# Binder replacements against a DapH/DapD/GlmU-related protein

The target is a DapH/DapD/GlmU-related protein from Actinomycetospora.

Target sequence: MSVVLRLIRARRSRSRLVRRVALELLALYGIDWPETVEIGPRLSLQHRALGTMVLPHTRIGADVTLYQGVMLGDAVPWLHRRDERPSVIVEDGAVICTGAVVAGSPDRPVIIGRDSVIGANAVLTRSTGVGEVWAGNPARCVGRRDEVEARALARAAGHPAAPVVRNASPAAR

Starting minibinder sequence: SNSSEDDEELLRKAFEFFLKIGGEDNPEEYKEFLREQGADEFDFDEFLFLFALMAKFKRKLNQ

The predicted pose of the binder on its target:
């Protein structure tokens, strides 16, 4: 288990002293991780999640992958609202790439759907569906995860990028 | 409540003691110190890990 992941888990320790030490040590990695964040099993941190910040009460499911520089945050942070409801919910298997910003609110949480991917430096302000890739600022759905990955693999194999057949998938609607 | 300030003092004392005795090499003595300070015994491995990491950072900052 990586050092950073052990620190993140220590934020949920029964000991307030352990939680406080973990808070300070995560700050040395540039990571802001409140003790109220719920995490599922097998959280994967790429590049030690350096510079990642997470809003209190965020929910993170199983098998989630977080890259560095991610912000799971509030749409209007300057209002300093206190609310125990999550503003961001990351469902199982989601991948949040480097520098992505997710901005939700307790009244309209942003849900990153199961197995969805949020692209590098994307700014996501709306919930995704299941198995979707979202990119850009503001982020938009750019396709199904499996189709996007197939295009990338074909391109890496030296073939010209062929159009992805989106309507071949029943879920592409 | 001054519990946050008391926690800071406890953490400072615990870390200074860890450095003094070489807590990585003397886990039982360190564990006994934590007990005497009222720290929860089931968190011993977490404290050992955290303070070993803090000591590593302190050495790197002094290089």
């Amino acid at each position: 288990m990586s050092v950073v992941l052990r620190l993140i888990r220590a934020r949920r320790s029964r000991s307030r002293l352990v939680r406080r030490v973990a808070l300070e040590l995560l700050a040395l990695y540039g990571i802001d991780w409140p003790e109220t964040v719920e995490i599922g099993p097998r959280l994967s941190l790429q590049h030690r999640a350096l510079g990642t910040m997470v809003l209190p009460h965020t929910r993170i499911g199983a098998d989630v992958t977080l890259y560095q520089g991610v912000m799971l945050g509030d749409a209007v942070p300057w209002l300093h609202r206190r609310d125990e409801r999550p503003s961001v919910i990351v469902e199982d298997g989601a991948v949040i790439c480097t520098g992505a910003v997710v901005a939700g609110s307790p009244d309209r949480p942003v849900i990153i759907g199961r197995d969805s991917v949020i692209g590098a430096n994307a700014v996501l302000t709306r919930s995704t569906g299941v198995g979707e890739v979202w990119a850009g600022n503001p982020a938009r759905c750019v396709g199904r995860r499996d189709e996007v990955e197939a295009r990338a693999l074909a391109r890496a194999a030296g073939h010209p990028a062929a159009p992805v057949v989106r309507n071949a998938s029943p879920a592409a609607r | 409540s001054n519990s946050s300030e008391d926690d800071e003092e406890l953490l400072r004392k615990a870390f200074e003691f860890f450095l003094k005795i070489g807590g990585e090499d003397n886990p039982e003595e360190y564990k006994e110190f934590l007990r005497e300070q009222g720290a929860d015994e089931f968190d011993f491995d977490e404290f050992l890990f955290l303070f070993a990491l803090m000591a590593k950072f302190k050495r790197k900052l002094n290089q």

All structures and binding outcomes here are computed predictions, with no measurements behind them.

## Design 1

The starting binder cannot be placed reliably on the target, so the contacts of its F42, in helix 3, are unknown. What's the binding verdict on F42->E?

Prediction: Favorable, with stronger binding. E42 forms a salt bridge with target R14, and this charge pairing probably helps position the binder. The replacement is carried forward.

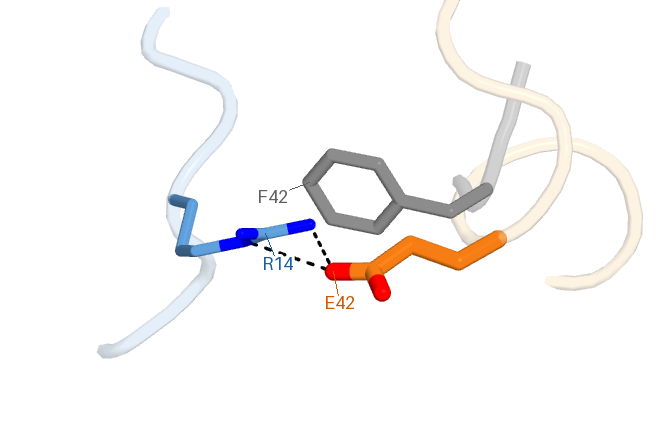
F42->E beside target R14, with the old side chain gray, the new one orange and the target blue. Throughout, dashed lines are the polar contacts of just the one model drawn; the description keeps to bonds found in a majority of the models.

## Design 2

Binder D7, in helix 1, pairs with target R16 and touches L17. Loop residue D40 and E42 both pair with target R14, while F49 in helix 3 rests against target V3, R6 and L7. Would D7->W, D40->R, E42->K and F49->E together mature affinity?

Prediction: No, they erode it severely relative to the best design so far. No dependable complex emerges. Positive charges near target R14 plausibly repel it, though any of the replacements could contribute.

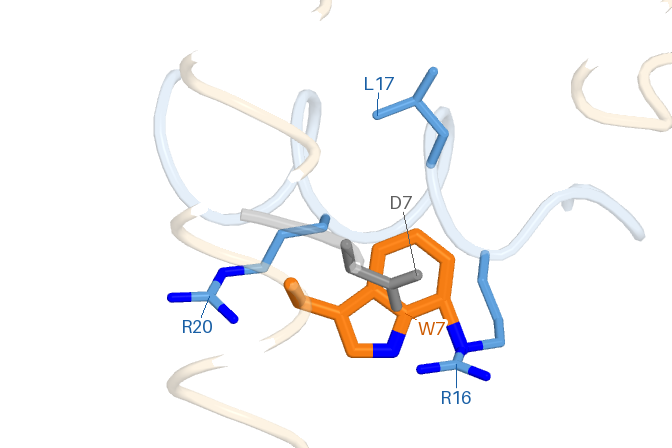
D7->W beside target R16, L17 and R20.

## Design 3

In binder helix 3, D45 grazes target R6, and F47 lies against target L17 and V18. With D45->V and F47->D, does the binder gain or lose affinity?

Prediction: It loses a great deal. Its placement becomes uncertain. A carboxylate facing greasy side chains is a likely cause, although F47->D is not tested alone.

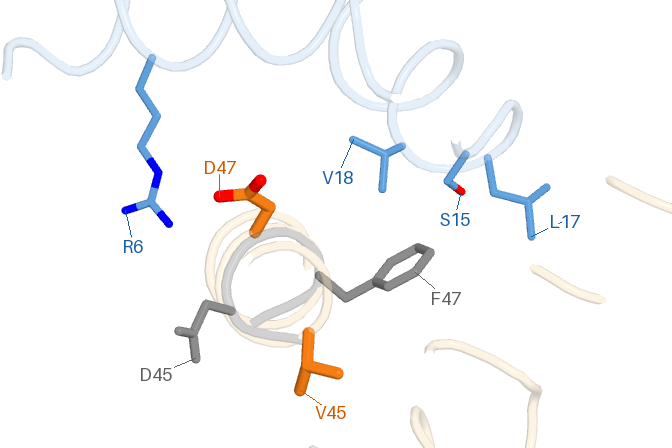
F47->D and D45->V laid onto the earlier pose, near target R6, S15, L17 and V18.

## Design 4

Binder F49 contacts target V3, R6 and L7. Is binding preserved, improved or reduced following F49->Y, which adds a hydroxyl to the ring?

Prediction: Greatly reduced. The binder has no reliable placement. The hydroxyl may fit poorly in this version of the interface, but the contacts do not explain so large a loss.

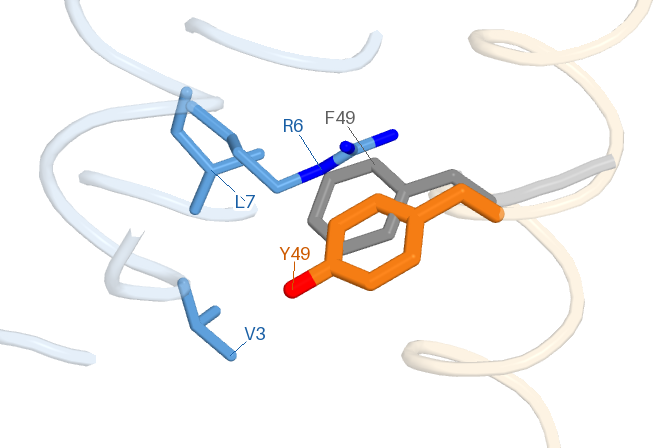
F49->Y beside target V3, R6 and L7.

## Design 5

Binder D7 meets target R16 and L17, and F49 covers target V3, R6 and L7. Do D7->K and F49->Q strengthen the binder's hold?

Prediction: No, binding gets much weaker. No trustworthy arrangement is found. Lysine may repel target R16, and glutamine offers less nonpolar surface than a ring, but their effects cannot be separated.

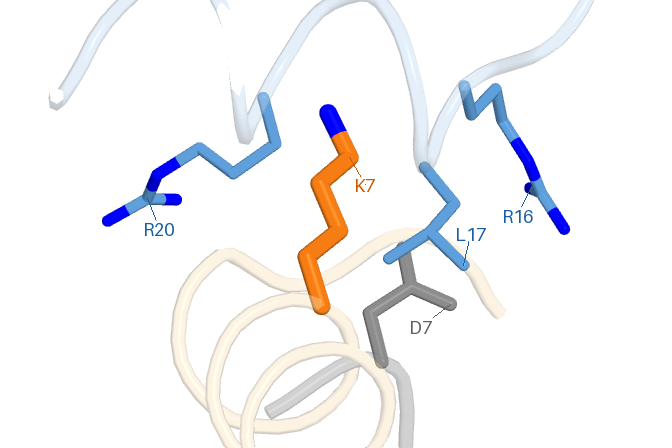
D7->K beside target R16, L17 and R20.

## Design 6

E8, in binder helix 1, forms a salt bridge with target R20. M54, in helix 3, only brushes target V21 and L25. What's the verdict on E8->D with M54->R?

Prediction: Favorable, with much stronger binding. D8 keeps the bridge, while R54 pairs with target E24 and leans on L25. Binder L50 and F51 gain target A22 and V21 respectively, though F57 loses target L25. Both the added charge pair and the adjusted packing may help. The two replacements are kept.

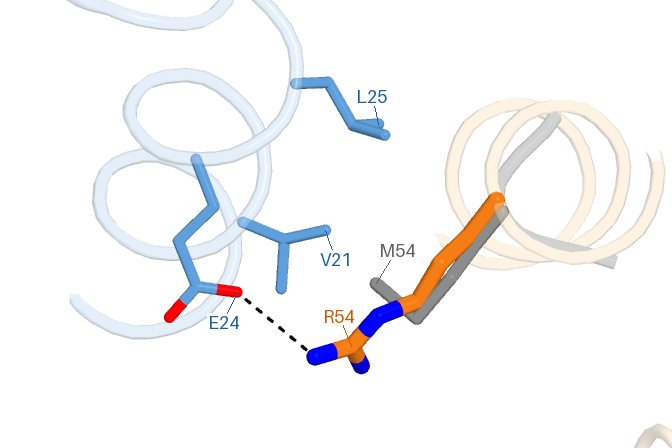
M54->R beside target V21, E24 and L25.

## Design 7

Binder D7 and E42 pair with target R16 and R14 respectively. In helix 3, F51 touches target V21, and L53 touches target V3, L7 and L25. Would D7->P, E42->F, F51->L and L53->Y mature affinity?

Prediction: No, they erode it sharply. The complex is no longer well defined. E42->F reverses the helpful replacement of design 1, and proline may disturb helix 1 as well as removing a salt bridge.

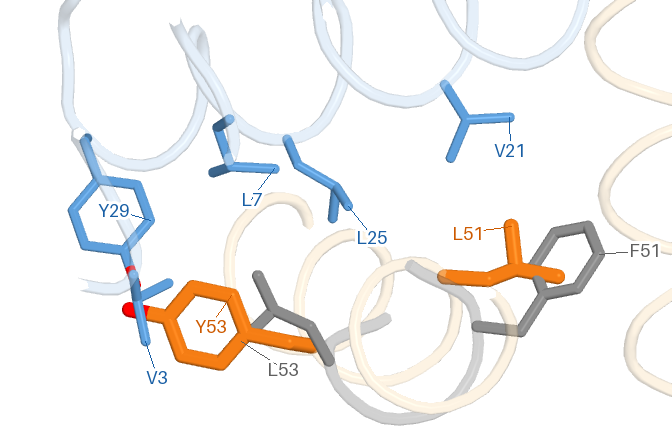
L53->Y and F51->L laid onto the earlier pose, near target V3, L7, V21, L25 and Y29.

## Design 8

Binder loop residue A39 has no lasting target contact. F47 touches target L17 and V18, F49 touches target V3, R6 and L7, and R54 meets target E24 and L25. Is affinity gained or lost with A39->I, F47->I, F49->Y and R54->L?

Prediction: It is gained. I39 grazes target L17, I47 retains target L17 and V18, Y49 keeps only target R6, and L54 keeps target L25 without the salt bridge. Binder F51 gains target L17, and D7 trades target L17 for R20.

These contacts do not clearly explain the gain. Y49, damaging in design 4, is accommodated here, so its effect seems to depend on its surroundings. All four replacements are kept.

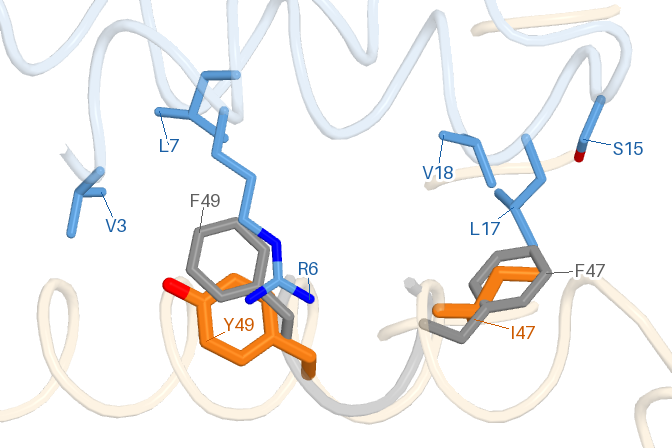
F47->I and F49->Y near target V3, R6, L7, S15, L17 and V18.

## Design 9

L11, in binder helix 1, sits against target R20, V21 and E24, and L53 touches target L25. Binder K13 and A52 make no consistent contact. Is binding preserved, improved or reduced following L11->F, K13->A, A52->G and L53->M?

Prediction: Preserved. F11 keeps the same partners, M53 adds target V3 and L54 adds target E24, while D7 loses target R20. Small gains and costs may cancel. Design 8 remains the best design so far.

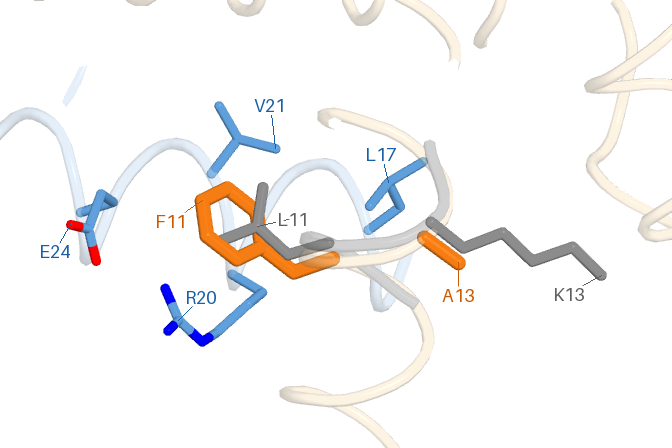
L11->F and K13->A, shown with target L17, R20, V21 and E24.

## Design 10

Binder L11 contacts target R20, V21 and E24, while F57, late in helix 3, spans target L25, L28 and Y29. Do L11->I and F57->L strengthen the hold?

Prediction: No, binding gets much weaker. I11 trades target E24 for L17, and the smaller L57 misses target L25. Binder L10 and F51 also lose target L17. Both replacements are hydrophobic, which suggests that shape matters at one or both positions.

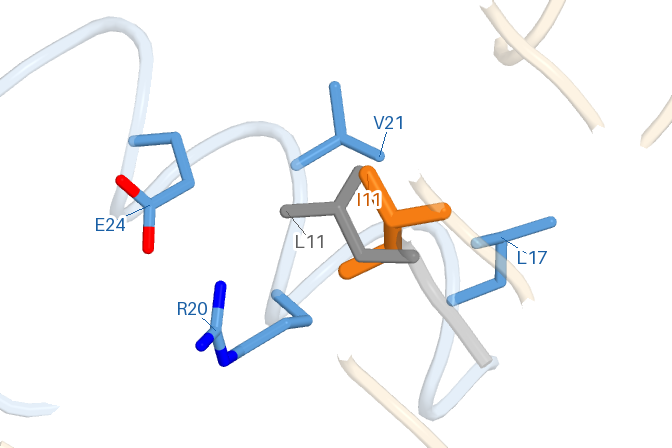
L11->I beside target L17, R20, V21 and E24.

## Design 11

Binder D7 pairs with target R16 and touches R20, and L53 rests on target L25. What's the verdict on D7->L with L53->S?

Prediction: Unfavorable, with weaker binding. Both positions keep their neighbors, but leucine cannot form the salt bridge and serine offers little nonpolar surface. Either could explain the decline. Binder L11 also loses target V21.

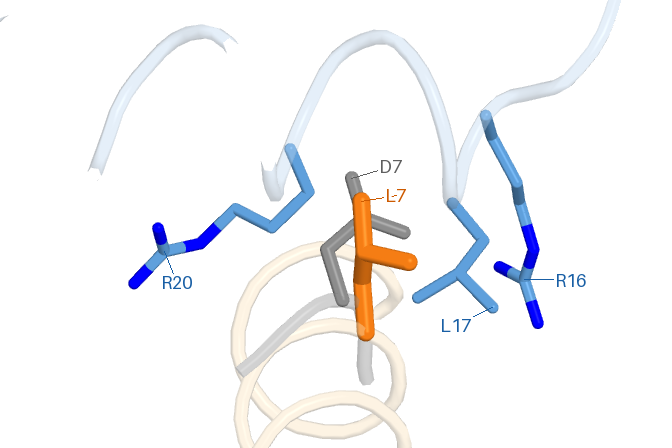
D7->L beside target R16, L17 and R20.

## Design 12

E29, in binder helix 2, has no regular target partner. E46, in helix 3, pairs with target R6 and touches V18. Would E29->A with E46->M mature affinity?

Prediction: No, affinity erodes. M46 still touches target V18 but gives up the salt bridge. That is the likelier cause, though an effect of A29 on the fold is possible.

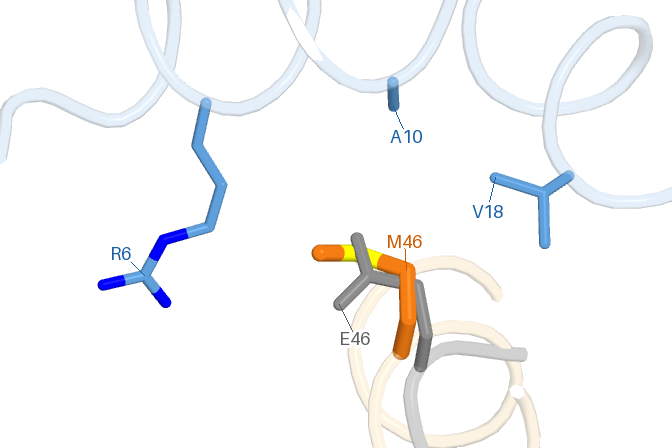
E46->M beside target R6, A10 and V18.

## Design 13

Binder Y49 lies against target R6. Does Y49->A gain or lose affinity relative to the best design so far?

Prediction: It loses affinity. Alanine makes no lasting contact, and the bridge from binder E46 to target R6 also disappears. The ring may hold that arginine where the acid can reach it.

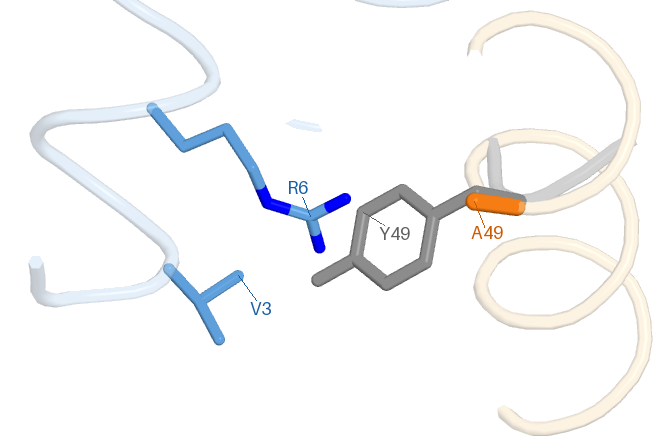
Y49->A beside target V3 and R6.

## Design 14

N2, in the binder's opening loop, hydrogen-bonds to target R16, and L11 touches target R20, V21 and E24. Is binding preserved, improved or reduced following N2->Y and L11->F?

Prediction: Improved. Y2 reaches a new patch made of target L23, D32, P34 and P56, while F11 keeps leucine's partners. Binder L10 gains target R16, and L54 gains target E24. A ring suits leucine and proline surfaces, so Y2 plausibly helps, but neither replacement is tested alone. Both are kept.

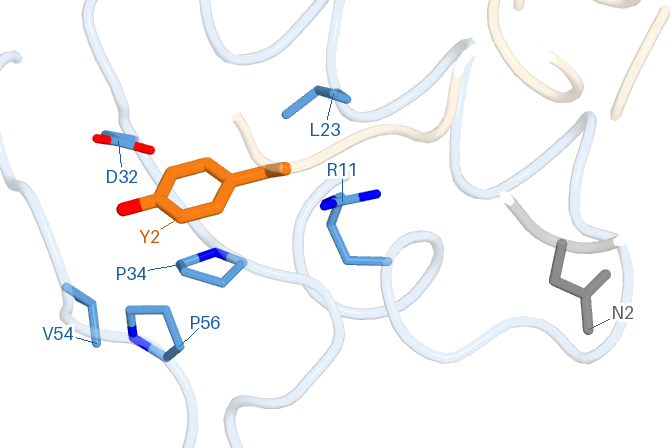
N2->Y, with the old binder laid onto the new pose, near target R11, L23, D32, P34, V54 and P56.

## Design 15

Binder Y2 occupies target L23, D32, P34 and P56. D43, in helix 3, pairs with target R14 and touches S15. Do Y2->W and D43->W strengthen the hold?

Prediction: No, binding gets much weaker. W2 keeps the patch and adds a hydrogen bond to target D32, but W43 moves to target R6, A10 and V18. The binder shifts, and its E42 also loses target R14. The new contacts apparently cannot make up for the broken charge pairs.

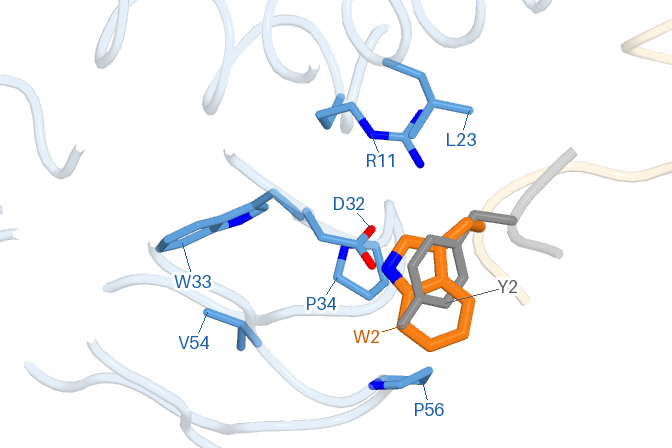
Y2->W among target R11, L23, D32, W33, P34, V54 and P56.

## Design 16

Binder E46 bridges to target R6 and touches V18. What's the verdict on E46->Y?

Prediction: Unfavorable, with weaker binding. Y46 contacts target A10 and V18, but the bridge is gone and binder Y49 loses target R6. Together with design 13, this suggests that the acid and the ring hold that arginine jointly.

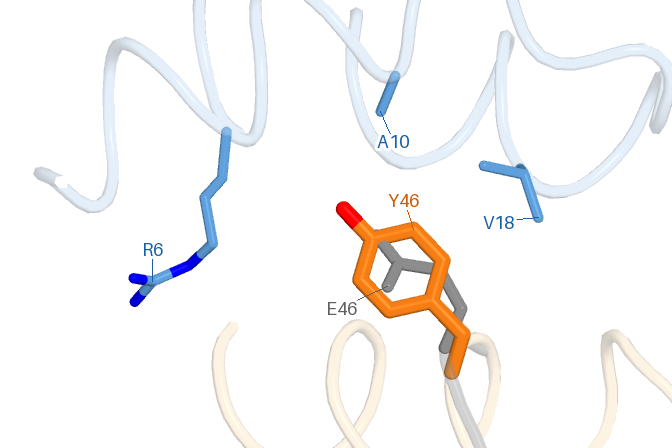
E46->Y beside target R6, A10 and V18.

## Design 17

In binder helix 1, E5 and F18 lack stable target contacts and D6 brushes target R16. L61, in helix 3, just reaches target L28. Would E5->L, D6->S, F18->L and L61->M mature affinity?

Prediction: No, they erode it. S6 and M61 remain marginal, L18 stays off the interface, and L5 gains a backbone hydrogen bond to target R16. However, binder Y2 loses target L23, D32 and P34, so the cost may come from displacing the opening loop.

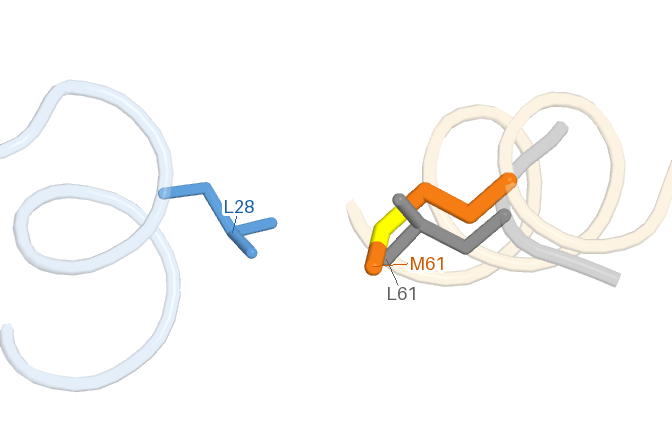
L61->M beside target L28.

## Design 18

Binder I47 nestles against target L17 and V18. Does I47->K gain or lose affinity?

Prediction: It loses affinity. K47 touches the same residues, while binder D40 takes over target S15 from D43. Lysine's charge is probably unwelcome on a nonpolar patch flanked by arginines.

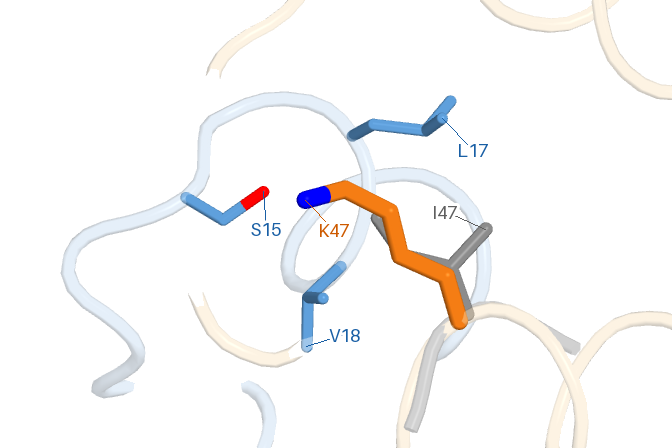
I47->K beside target S15, L17 and V18.

## What this target wants from a binder

Design 14 is the best overall, with a confidently modelled interface and far stronger predicted binding than the start. It carries N2->Y, E8->D, L11->F, A39->I, F42->E, F47->I, F49->Y and M54->L.

Final sequence: SYSSEDDDELFRKAFEFFLKIGGEDNPEEYKEFLREQGIDEEDFDEILYLFALLAKFKRKLNQ

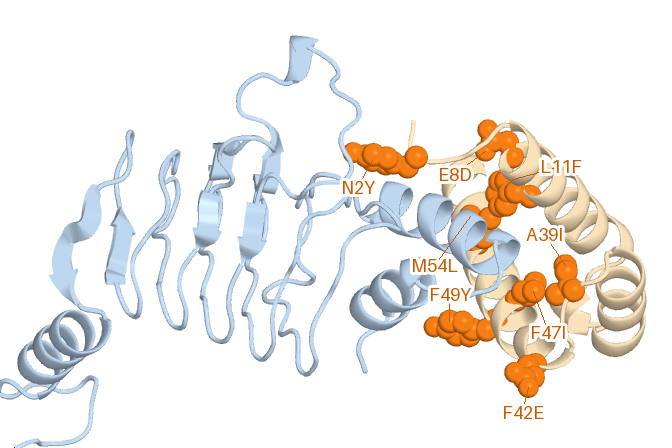
The final complex, with the target pale blue, the binder pale orange and side chains that differ from the start as orange spheres.

The predictions favor acids facing the target's arginines: binder D40, E42 and D43 at target R14, D7 at target R16, D8 at target R20, and E46 at target R6, apparently supported by a ring at binder position 49.

They also favor hydrophobic side chains along target L17, V18, V21 and L25, supplied by binder L10, F11, I47, L50, F51, L53 and L54, although arginine is also accommodated at 54. Binder F57 extends this surface to target L28 and Y29, and Y2 reaches the patch around target P34 and P56.

The predictions disfavor removing or reversing the paired acids, putting a charge at binder position 47, and trimming away the ring at 49. Even conservative replacements need checking in context, since one that is costly in one design can be tolerated in another.